The binder covers a largely helical surface of a DUF86 domain-containing protein from Methanomicrobiales, where nonpolar side chains lie among glutamates and aspartates. It is a nanobody, numbered sequentially along its chain, and every mutation below is made in it. No assay was performed, so structures and effects on binding are all model predictions.

Target sequence: MNSRDVAYLKHILEAISYIEDFSEKIGSADELKSHPLERAGIERMLTIIGEAAKNISPDMRKEFSNLPWREITGMRDKIMHHYFGVDYEAVYETVIHDIPELKKEIAGILKELEK

Starting nanobody: QVQLVESGGGLVQAGGSLRLSCAASGNISGIYSMGWYRQTPGSQRELVATIGYGFDGSAGNTNYVDSVKGRFTISGDNAKNTVYLQMSSLKPEDTAVYYCNLRPRGSPFDLGDRYWGQGTQVTVSS

Co-folded model of the target and the binder:
Amino acid sequence: MNSRDVAYLKHILEAISYIEDFSEKIGSADELKSHPLERAGIERMLTIIGEAAKNISPDMRKEFSNLPWREITGMRDKIMHHYFGVDYEAVYETVIHDIPELKKEIAGILKELEK
Amino acid sequence: QVQLVESGGGLVQAGGSLRLSCAASGNISGIYSMGWYRQTPGSQRELVATIGYGFDGSAGNTNYVDSVKGRFTISGDNAKNTVYLQMSSLKPEDTAVYYCNLRPRGSPFDLGDRYWGQGTQVTVSS
């Protein structure tokens, strides 16, 4: 219903597509460690996802409460506060496990809003 | 305060089978994913298989590294907080320490919340 919510949901999907591009040739946490430009791009996009999620209305987040909104909205702070480096394995597992699940859920929300 | 206990490793002839188990105990409110990783001396720890339950705990999706597809099967029993790895047609290349991994519910996008077992040795002789 809120058109701003739809825009932020679409921004999340766009950031996910960048993460997919950056991670295309990365098959392990150790490869992520040796690819600092791709890692920086992934971390930046994770920050953008967190910022976009913060701007999604409380009513929307309550309606789709199965998503981990608190953790998603907190990603910017976690990345910024790990100034000495975020665990490469944690970033890699976020990319291979959490991002695909988020993509499916966000796409499902957008389909639901078309009804 | 979560403990992971692996069992089922050992010595086996090439072509043989083993079944690994990993039981989680402690203060767990739910499981987002569990999996098996393996490591040989001087190498990086590599993913072997995972079972993920999605954000809402729905039926699990499995993923495997290509080198074990068709030979290994991961399965879970969420009521017992346990994951299994059925390994068949074992090859000497499968020799490694196998580690269990658990990511609890609430861990997606947490950037660090996961648990590891101490590992169990699998040795496949030719």

Each step builds on the best design so far, initially this nanobody, and is judged against it.

## Step 1: Thr50 and Asp110

Serine in place of Thr50, with glutamate in place of Asp110, pushes predicted binding downward. Thr50 in CDR2 rests against target His97, and Asp110 in CDR3 forms a salt bridge with target Lys78. Even these conservative mutations leave no reliable pose, so their new contacts are unknown.

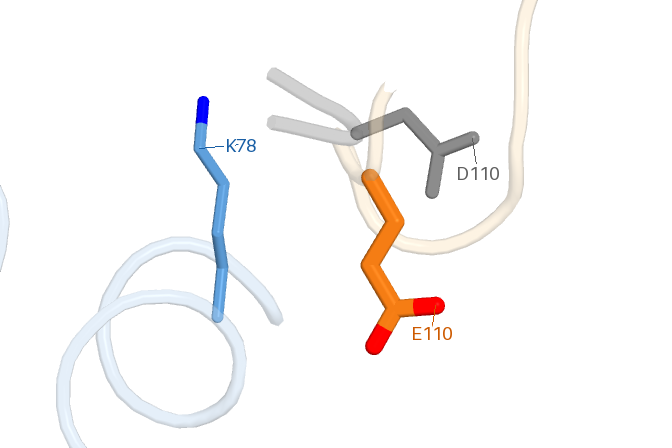
Glutamate in place of Asp110 near target Lys78, with the old side chain gray, the new one orange and target residues blue. These views use one predicted model apiece and draw its polar contacts as dashes; the text follows the consensus of the predictions, so the two can differ.

## Step 2: Gly54 and Arg114

With proline in place of Gly54 and asparagine in place of Arg114, predicted engagement fades sharply. Gly54 in CDR2 only grazes target Glu101, while Arg114 in CDR3 touches target Ala90 and pairs with Glu93. The variant cannot be placed confidently; lost charge or a stiffened backbone could be responsible.

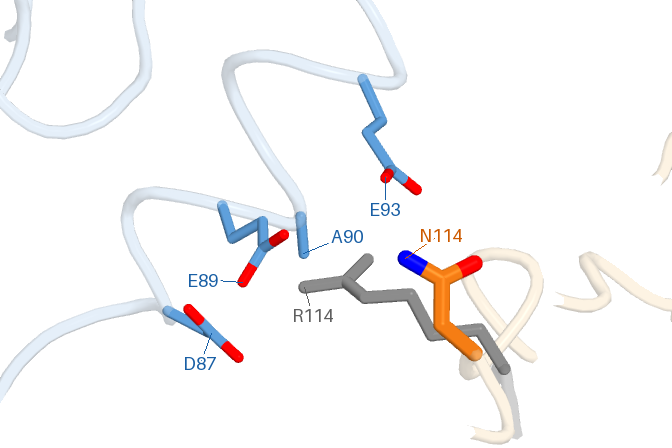
Asparagine in place of Arg114, overlaid on the earlier pose, near target Ala90 and Glu93.

## Step 3: Gly54 and Arg114 again

Once threonine is in place of Gly54 and glutamine in place of Arg114, the binder is predicted to hold much more loosely. No dependable pose emerges. Glutamine is longer than asparagine but still neutral, so it cannot restore the salt bridge to target Glu93.

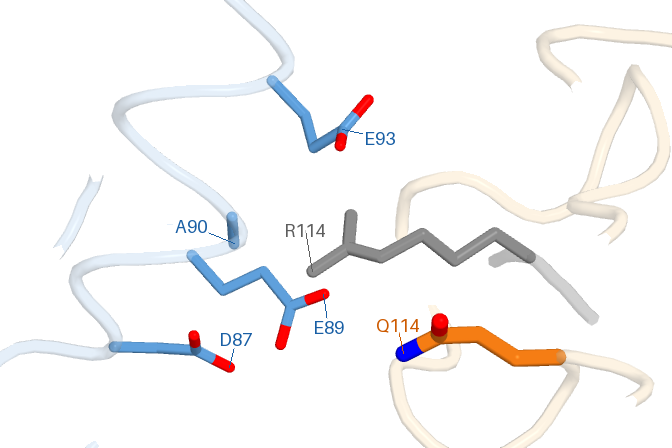
Glutamine in place of Arg114, near target Ala90 and Glu93.

## Step 4: Gly54, Phe109 and Arg114

In silico, tyrosine in place of Gly54, isoleucine in place of Phe109 and asparagine in place of Arg114 should lower affinity. Phe109 in CDR3 nestles among target Pro68, Ile72, Met75 and Leu102. Isoleucine may fill that space less well, but the pose is uncertain and the mutations cannot be separated.

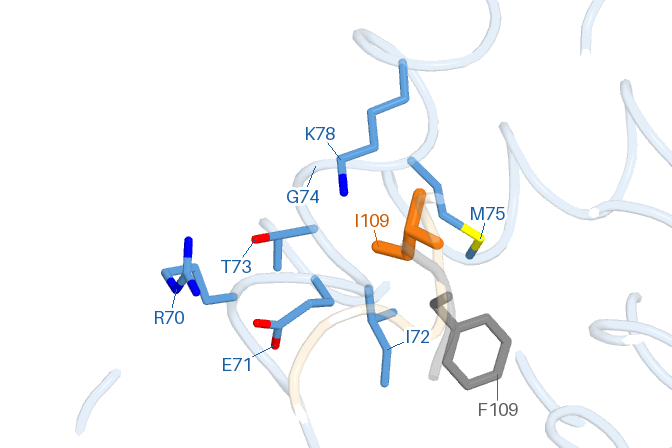
Isoleucine in place of Phe109, overlaid on the earlier pose, near target Glu71, Ile72 and Met75.

## Step 5: Phe55, Leu111 and Arg114

Histidine in place of Phe55, glycine in place of Leu111 and serine in place of Arg114 drive predicted binding far down. Phe55 in CDR2 lies against target Leu67, Pro68 and Leu102, and Leu111 in CDR3 meets target Ile79. Shedding nonpolar surface and charge together may explain why no trustworthy pose remains.

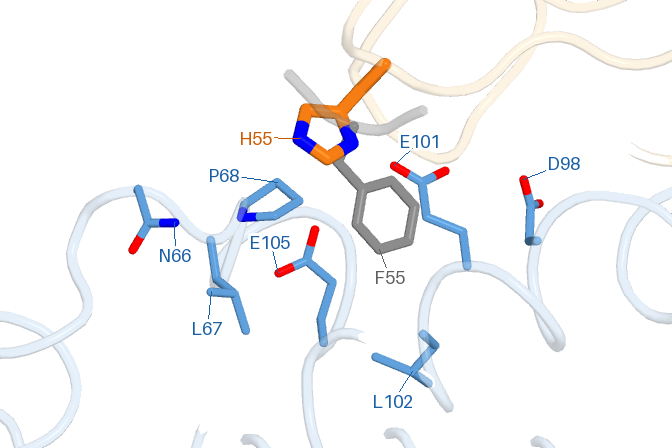
Histidine in place of Phe55, near target Leu67, Pro68 and Leu102.

## Step 6: Gly30 and Ser58

With arginine in place of Gly30 and threonine in place of Ser58, modelled engagement fades. Neither original residue, in CDR1 and CDR2 respectively, touches the target consistently, and the variant's pose is unresolved. Contacts do not explain this result.

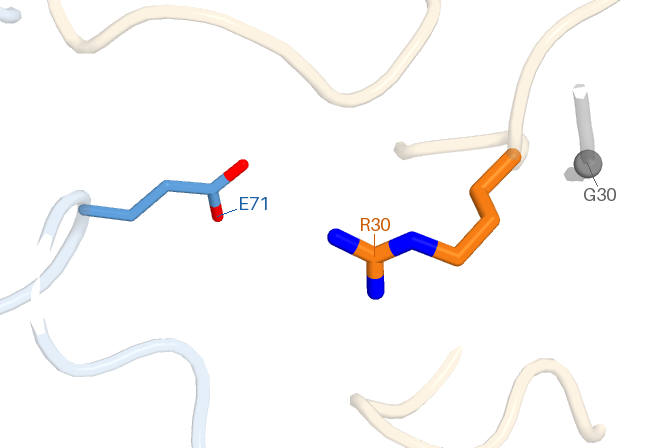
Arginine in place of Gly30, near target Glu71.

## Step 7: Gly106, Asp110 and Arg114

Given lysine in place of Gly106, glycine in place of Asp110 and proline in place of Arg114, the binder is expected to hold far more loosely. Gly106 only brushes target Glu71, but the other two form salt bridges to target Lys78 and Glu93. The unreliable pose may reflect their loss or an altered CDR3 backbone.

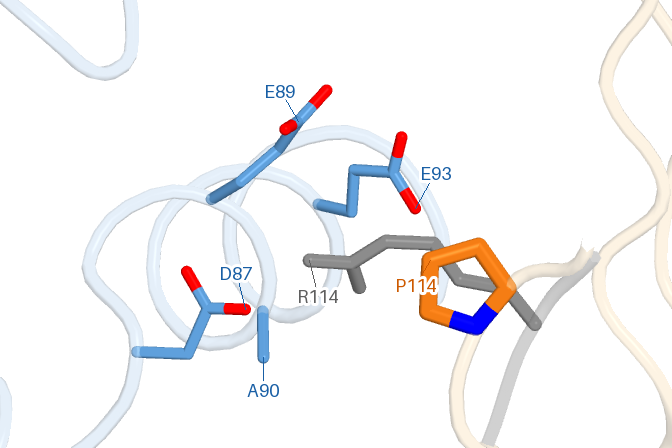
Proline in place of Arg114, overlaid on the earlier pose, near target Ala90 and Glu93.

## Step 8: Arg103 and Arg114

In silico, tyrosine in place of both Arg103 and Arg114 should lower affinity greatly. These CDR3 arginines pair with target Asp98 and Glu93, respectively. The model finds no convincing placement, plausibly because neutral rings cannot balance those negative charges.

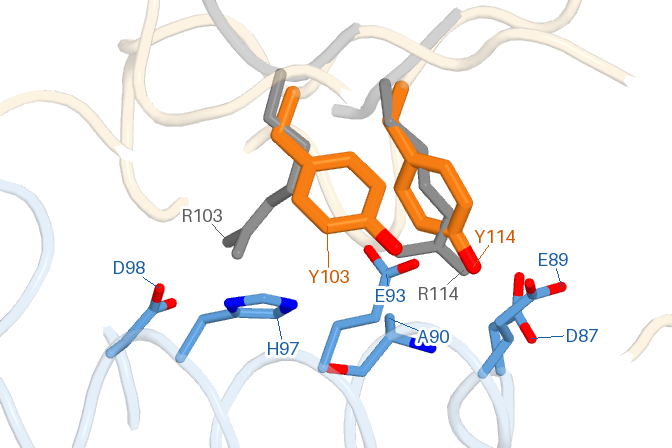
Tyrosines in place of Arg103 and Arg114, overlaid on the earlier pose, near target Glu93 and Asp98.

## Step 9: Phe55, Gly106 and Asp110

Tyrosine in place of Phe55, valine in place of Gly106 and tyrosine in place of Asp110 send predicted binding steeply downward. Phe55's partly nonpolar niche near target Leu102 may not welcome a hydroxyl, and the salt bridge to target Lys78 becomes impossible. Without a credible pose, the cause stays open.

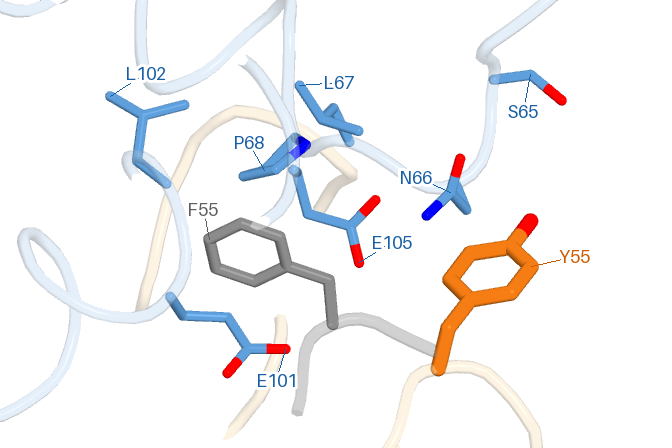
Tyrosine in place of Phe55, overlaid on the earlier pose, near target Leu67, Pro68 and Leu102.

## Step 10: Arg105, Gly106 and Pro108

With lysine in place of Arg105, serine in place of Gly106 and alanine in place of Pro108, predicted engagement stays about steady. Position 105 still lacks a consistent contact, and the other two still skim target Glu71, perhaps explaining the tolerance. Binder Thr50 gains a hydrogen bond to target His97, while binder Gln44 leaves target Asp30. The starting nanobody remains the best design so far.

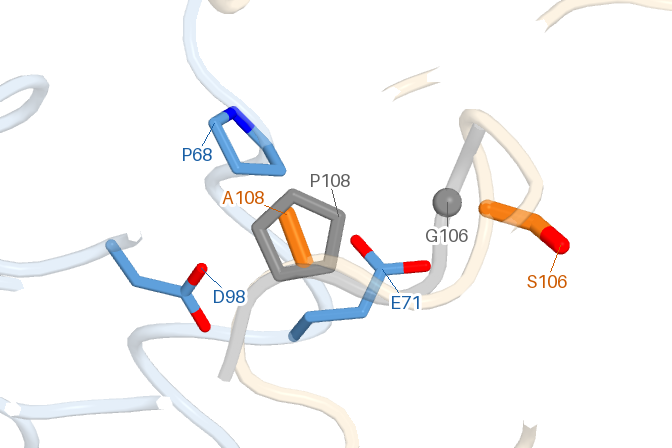
Alanine in place of Pro108 and serine in place of Gly106, near target Pro68, Glu71 and Asp98.

## Step 11: Pro108, Asp110 and Leu111

Once alanine is in place of Pro108, phenylalanine in place of Asp110 and valine in place of Leu111, the binder is predicted to hold more tightly. Ala108 now settles against target Pro68 and Glu71. Phe110 gives up the salt bridge to target Lys78 and touches Ala90, while Val111 trades target Ile79 for Glu71, Met75 and Lys78.

Elsewhere, binder Thr50 gains a hydrogen bond to target His97, and binder Phe109 loses target Ile99. Better packing seems to outweigh the lost charge pair, though no single mutation can be credited. All three are carried forward.

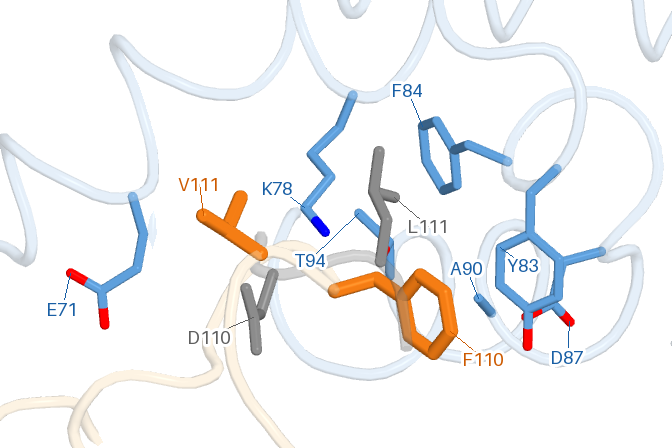
Phenylalanine in place of Asp110 and valine in place of Leu111, near target Glu71, Lys78 and Ala90.

## Step 12: Arg105 and Phe110

In silico, glutamate in place of Arg105 and aspartate in place of Phe110 should weaken affinity considerably. Arg105 now grazes target Glu71, and Phe110 leans on target Ala90. The pose becomes doubtful, perhaps because the added negative charges face an acidic surface.

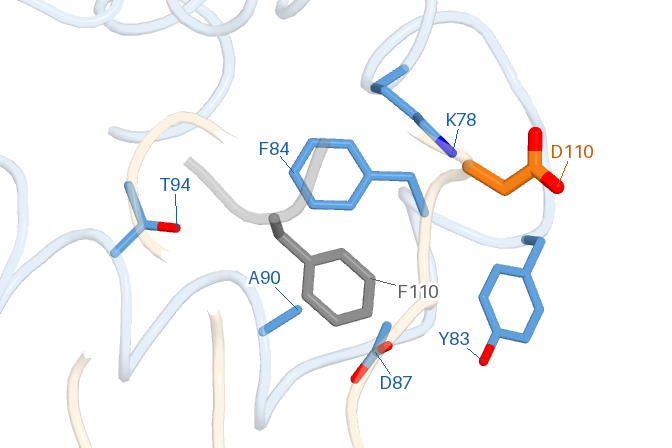
Aspartate in place of Phe110, overlaid on the earlier pose, near target Lys78, Asp87 and Ala90.

## Step 13: Gly54 and Arg114 revisited

Glutamate in place of Gly54, with tyrosine in place of Arg114, pushes predicted binding far downward. The first could put like charge beside target Glu101, and the second removes the partner of target Glu93. Either might matter, but no firm pose is available to check.

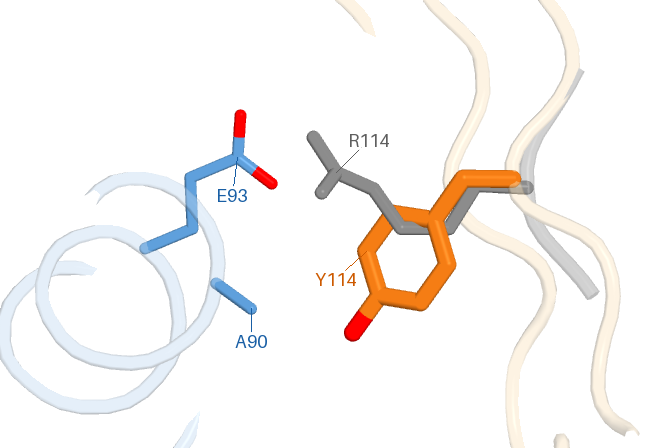
Tyrosine in place of Arg114, overlaid on the earlier pose, near target Ala90 and Glu93.

## Step 14: Ser33, Ala108 and Phe110

With threonine in place of Ser33, proline in place of Ala108 and aspartate in place of Phe110, computed engagement drops steeply. Ser33 in CDR1 only brushes target His97. The two reversions may undo packing against target Pro68, Glu71 and Ala90, although the variant's placement is too uncertain to tell.

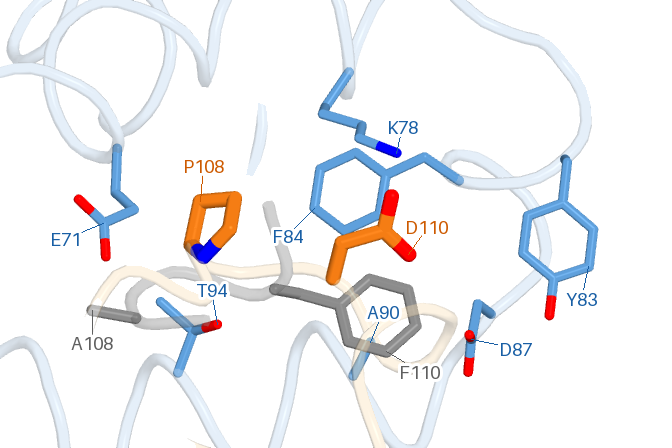
Aspartate in place of Phe110 and proline in place of Ala108, overlaid on the earlier pose, near target Glu71 and Ala90.

## Step 15: Asp56 and Gly106

Once asparagine is in place of Asp56 and leucine in place of Gly106, the binder is predicted to hold far more tightly. Asp56 in CDR2 sits close to the like charge of target Glu105, whereas neutral Asn56 lightly touches target Asn66. Leu106 lies against target Met75 and Asp98, and its backbone hydrogen bond moves from target Glu71 to Asp98.

The pose shifts: binder Ile31 reaches target Pro68 and Glu71, binder Asn63 meets target His97 as Thr50 leaves it, and binder Leu47 loses target Tyr92. Relieved repulsion and added nonpolar contact may both help. Both mutations are kept.

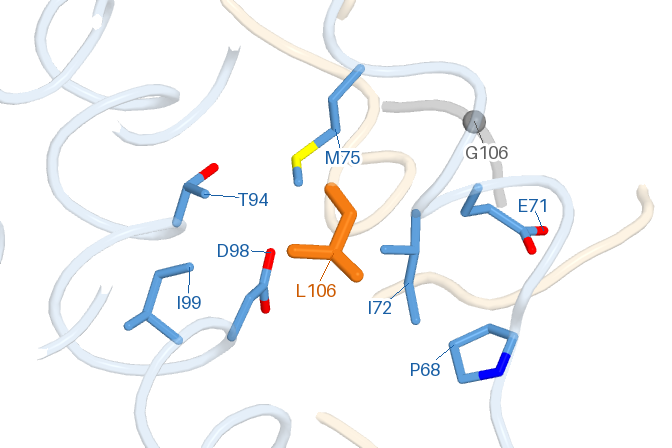
Leucine in place of Gly106, with the old binder overlaid on the new pose, near target Met75 and Asp98.

## Step 16: Ser29 and Ser107

In silico, lysine in place of Ser29 and arginine in place of Ser107 should lower affinity markedly. Ser29 in CDR1 grazes target Arg70, and the backbone of Ser107 in CDR3 hydrogen-bonds to target Lys78. Long positive side chains could crowd or repel these neighbors, though the pose is unsettled.

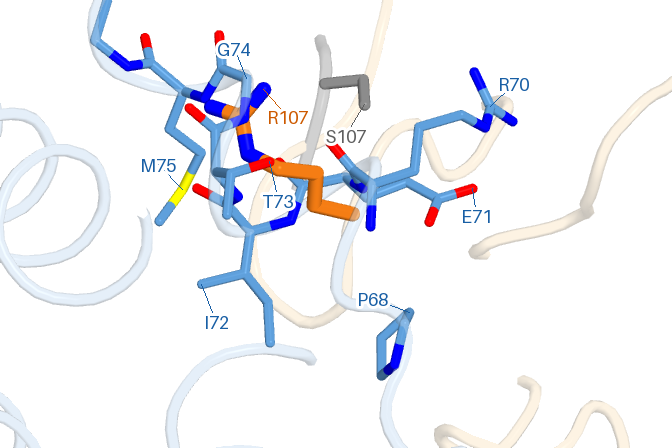
Arginine in place of Ser107, overlaid on the earlier pose, near target Arg70, Glu71 and Met75.

## Step 17: Ser58 and Arg105

Glycine in place of Ser58, with valine in place of Arg105, pushes predicted binding upward. Position 58 still has no lasting contact. Val105 stays against target Asp98 but gives up arginine's salt bridges to Asp98 and Glu101.

Binder Thr50 gains contact with target Glu93 and a hydrogen bond to His97, and binder Asn56 hydrogen-bonds to target Asn66. Meanwhile binder Ile31 loses target Glu71, and binder Asn63 loses His97. The local contacts alone do not explain the gain, which may come from CDR2 settling differently. Both mutations are kept.

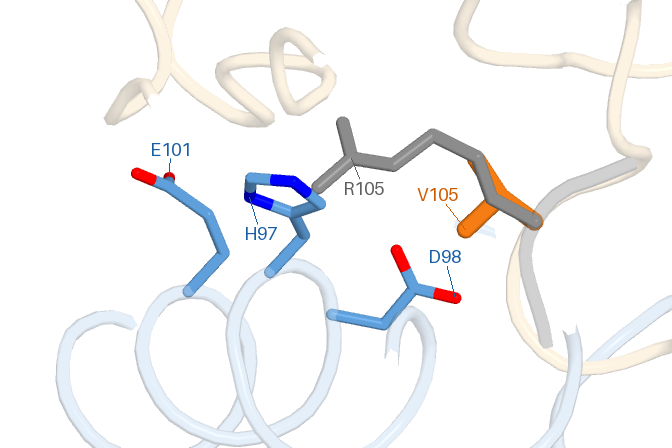
Valine in place of Arg105, near target His97, Asp98 and Glu101.

## What the predictions favor

The best design overall combines steps 11, 15 and 17. It has a confidently modelled interface and is predicted to bind far better than the start.

Final nanobody: QVQLVESGGGLVQAGGSLRLSCAASGNISGIYSMGWYRQTPGSQRELVATIGYGFNGGAGNTNYVDSVKGRFTISGDNAKNTVYLQMSSLKPEDTAVYYCNLRPVLSAFFVGDRYWGQGTQVTVSS

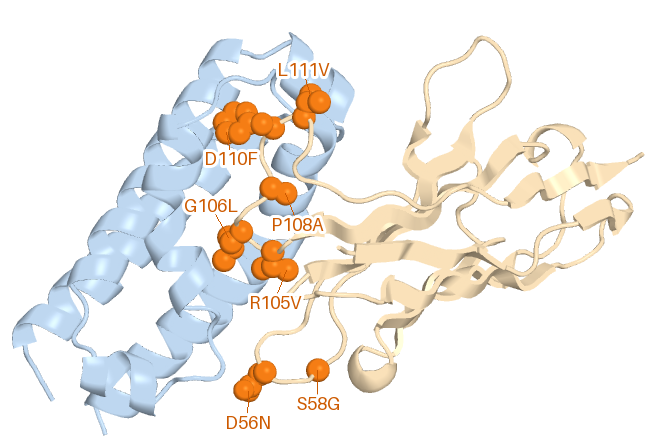
The final complex, with the target pale blue, the binder pale orange and side chains that differ from the start as orange spheres.

The predictions favor nonpolar side chains over the target's nonpolar patches. Binder Phe55 covers target Pro68 and Leu102, and binder Leu106 meets target Met75. Binder Phe109 now lies among target Leu46, Met75, Ile79 and Val91, with Phe110 against target Ile79, His82 and Val86. The backbones of binder Phe109 and Val111 hydrogen-bond to target Asp87 and Gly85, respectively.

Positive charge appears best placed at binder Arg103 and Arg114, which share target Glu93 and reach Asp98 and Asp87, respectively. Neutral polar groups supply hydrogen bonds: binder Tyr37 to target Glu89 and Glu93, binder Thr50 and Asn61 to target His97, and binder Asn56 to target Asn66.

The predictions argue against acidic residues at binder positions 56 and 110, long positive residues at 29 and 107 together, and replacing Gly54, Phe55 or Arg114. Since mutations always come in groups, these cautions are inferences. Not every salt bridge needs keeping, as predicted binding improves in the steps that surrender those at positions 110 and 105.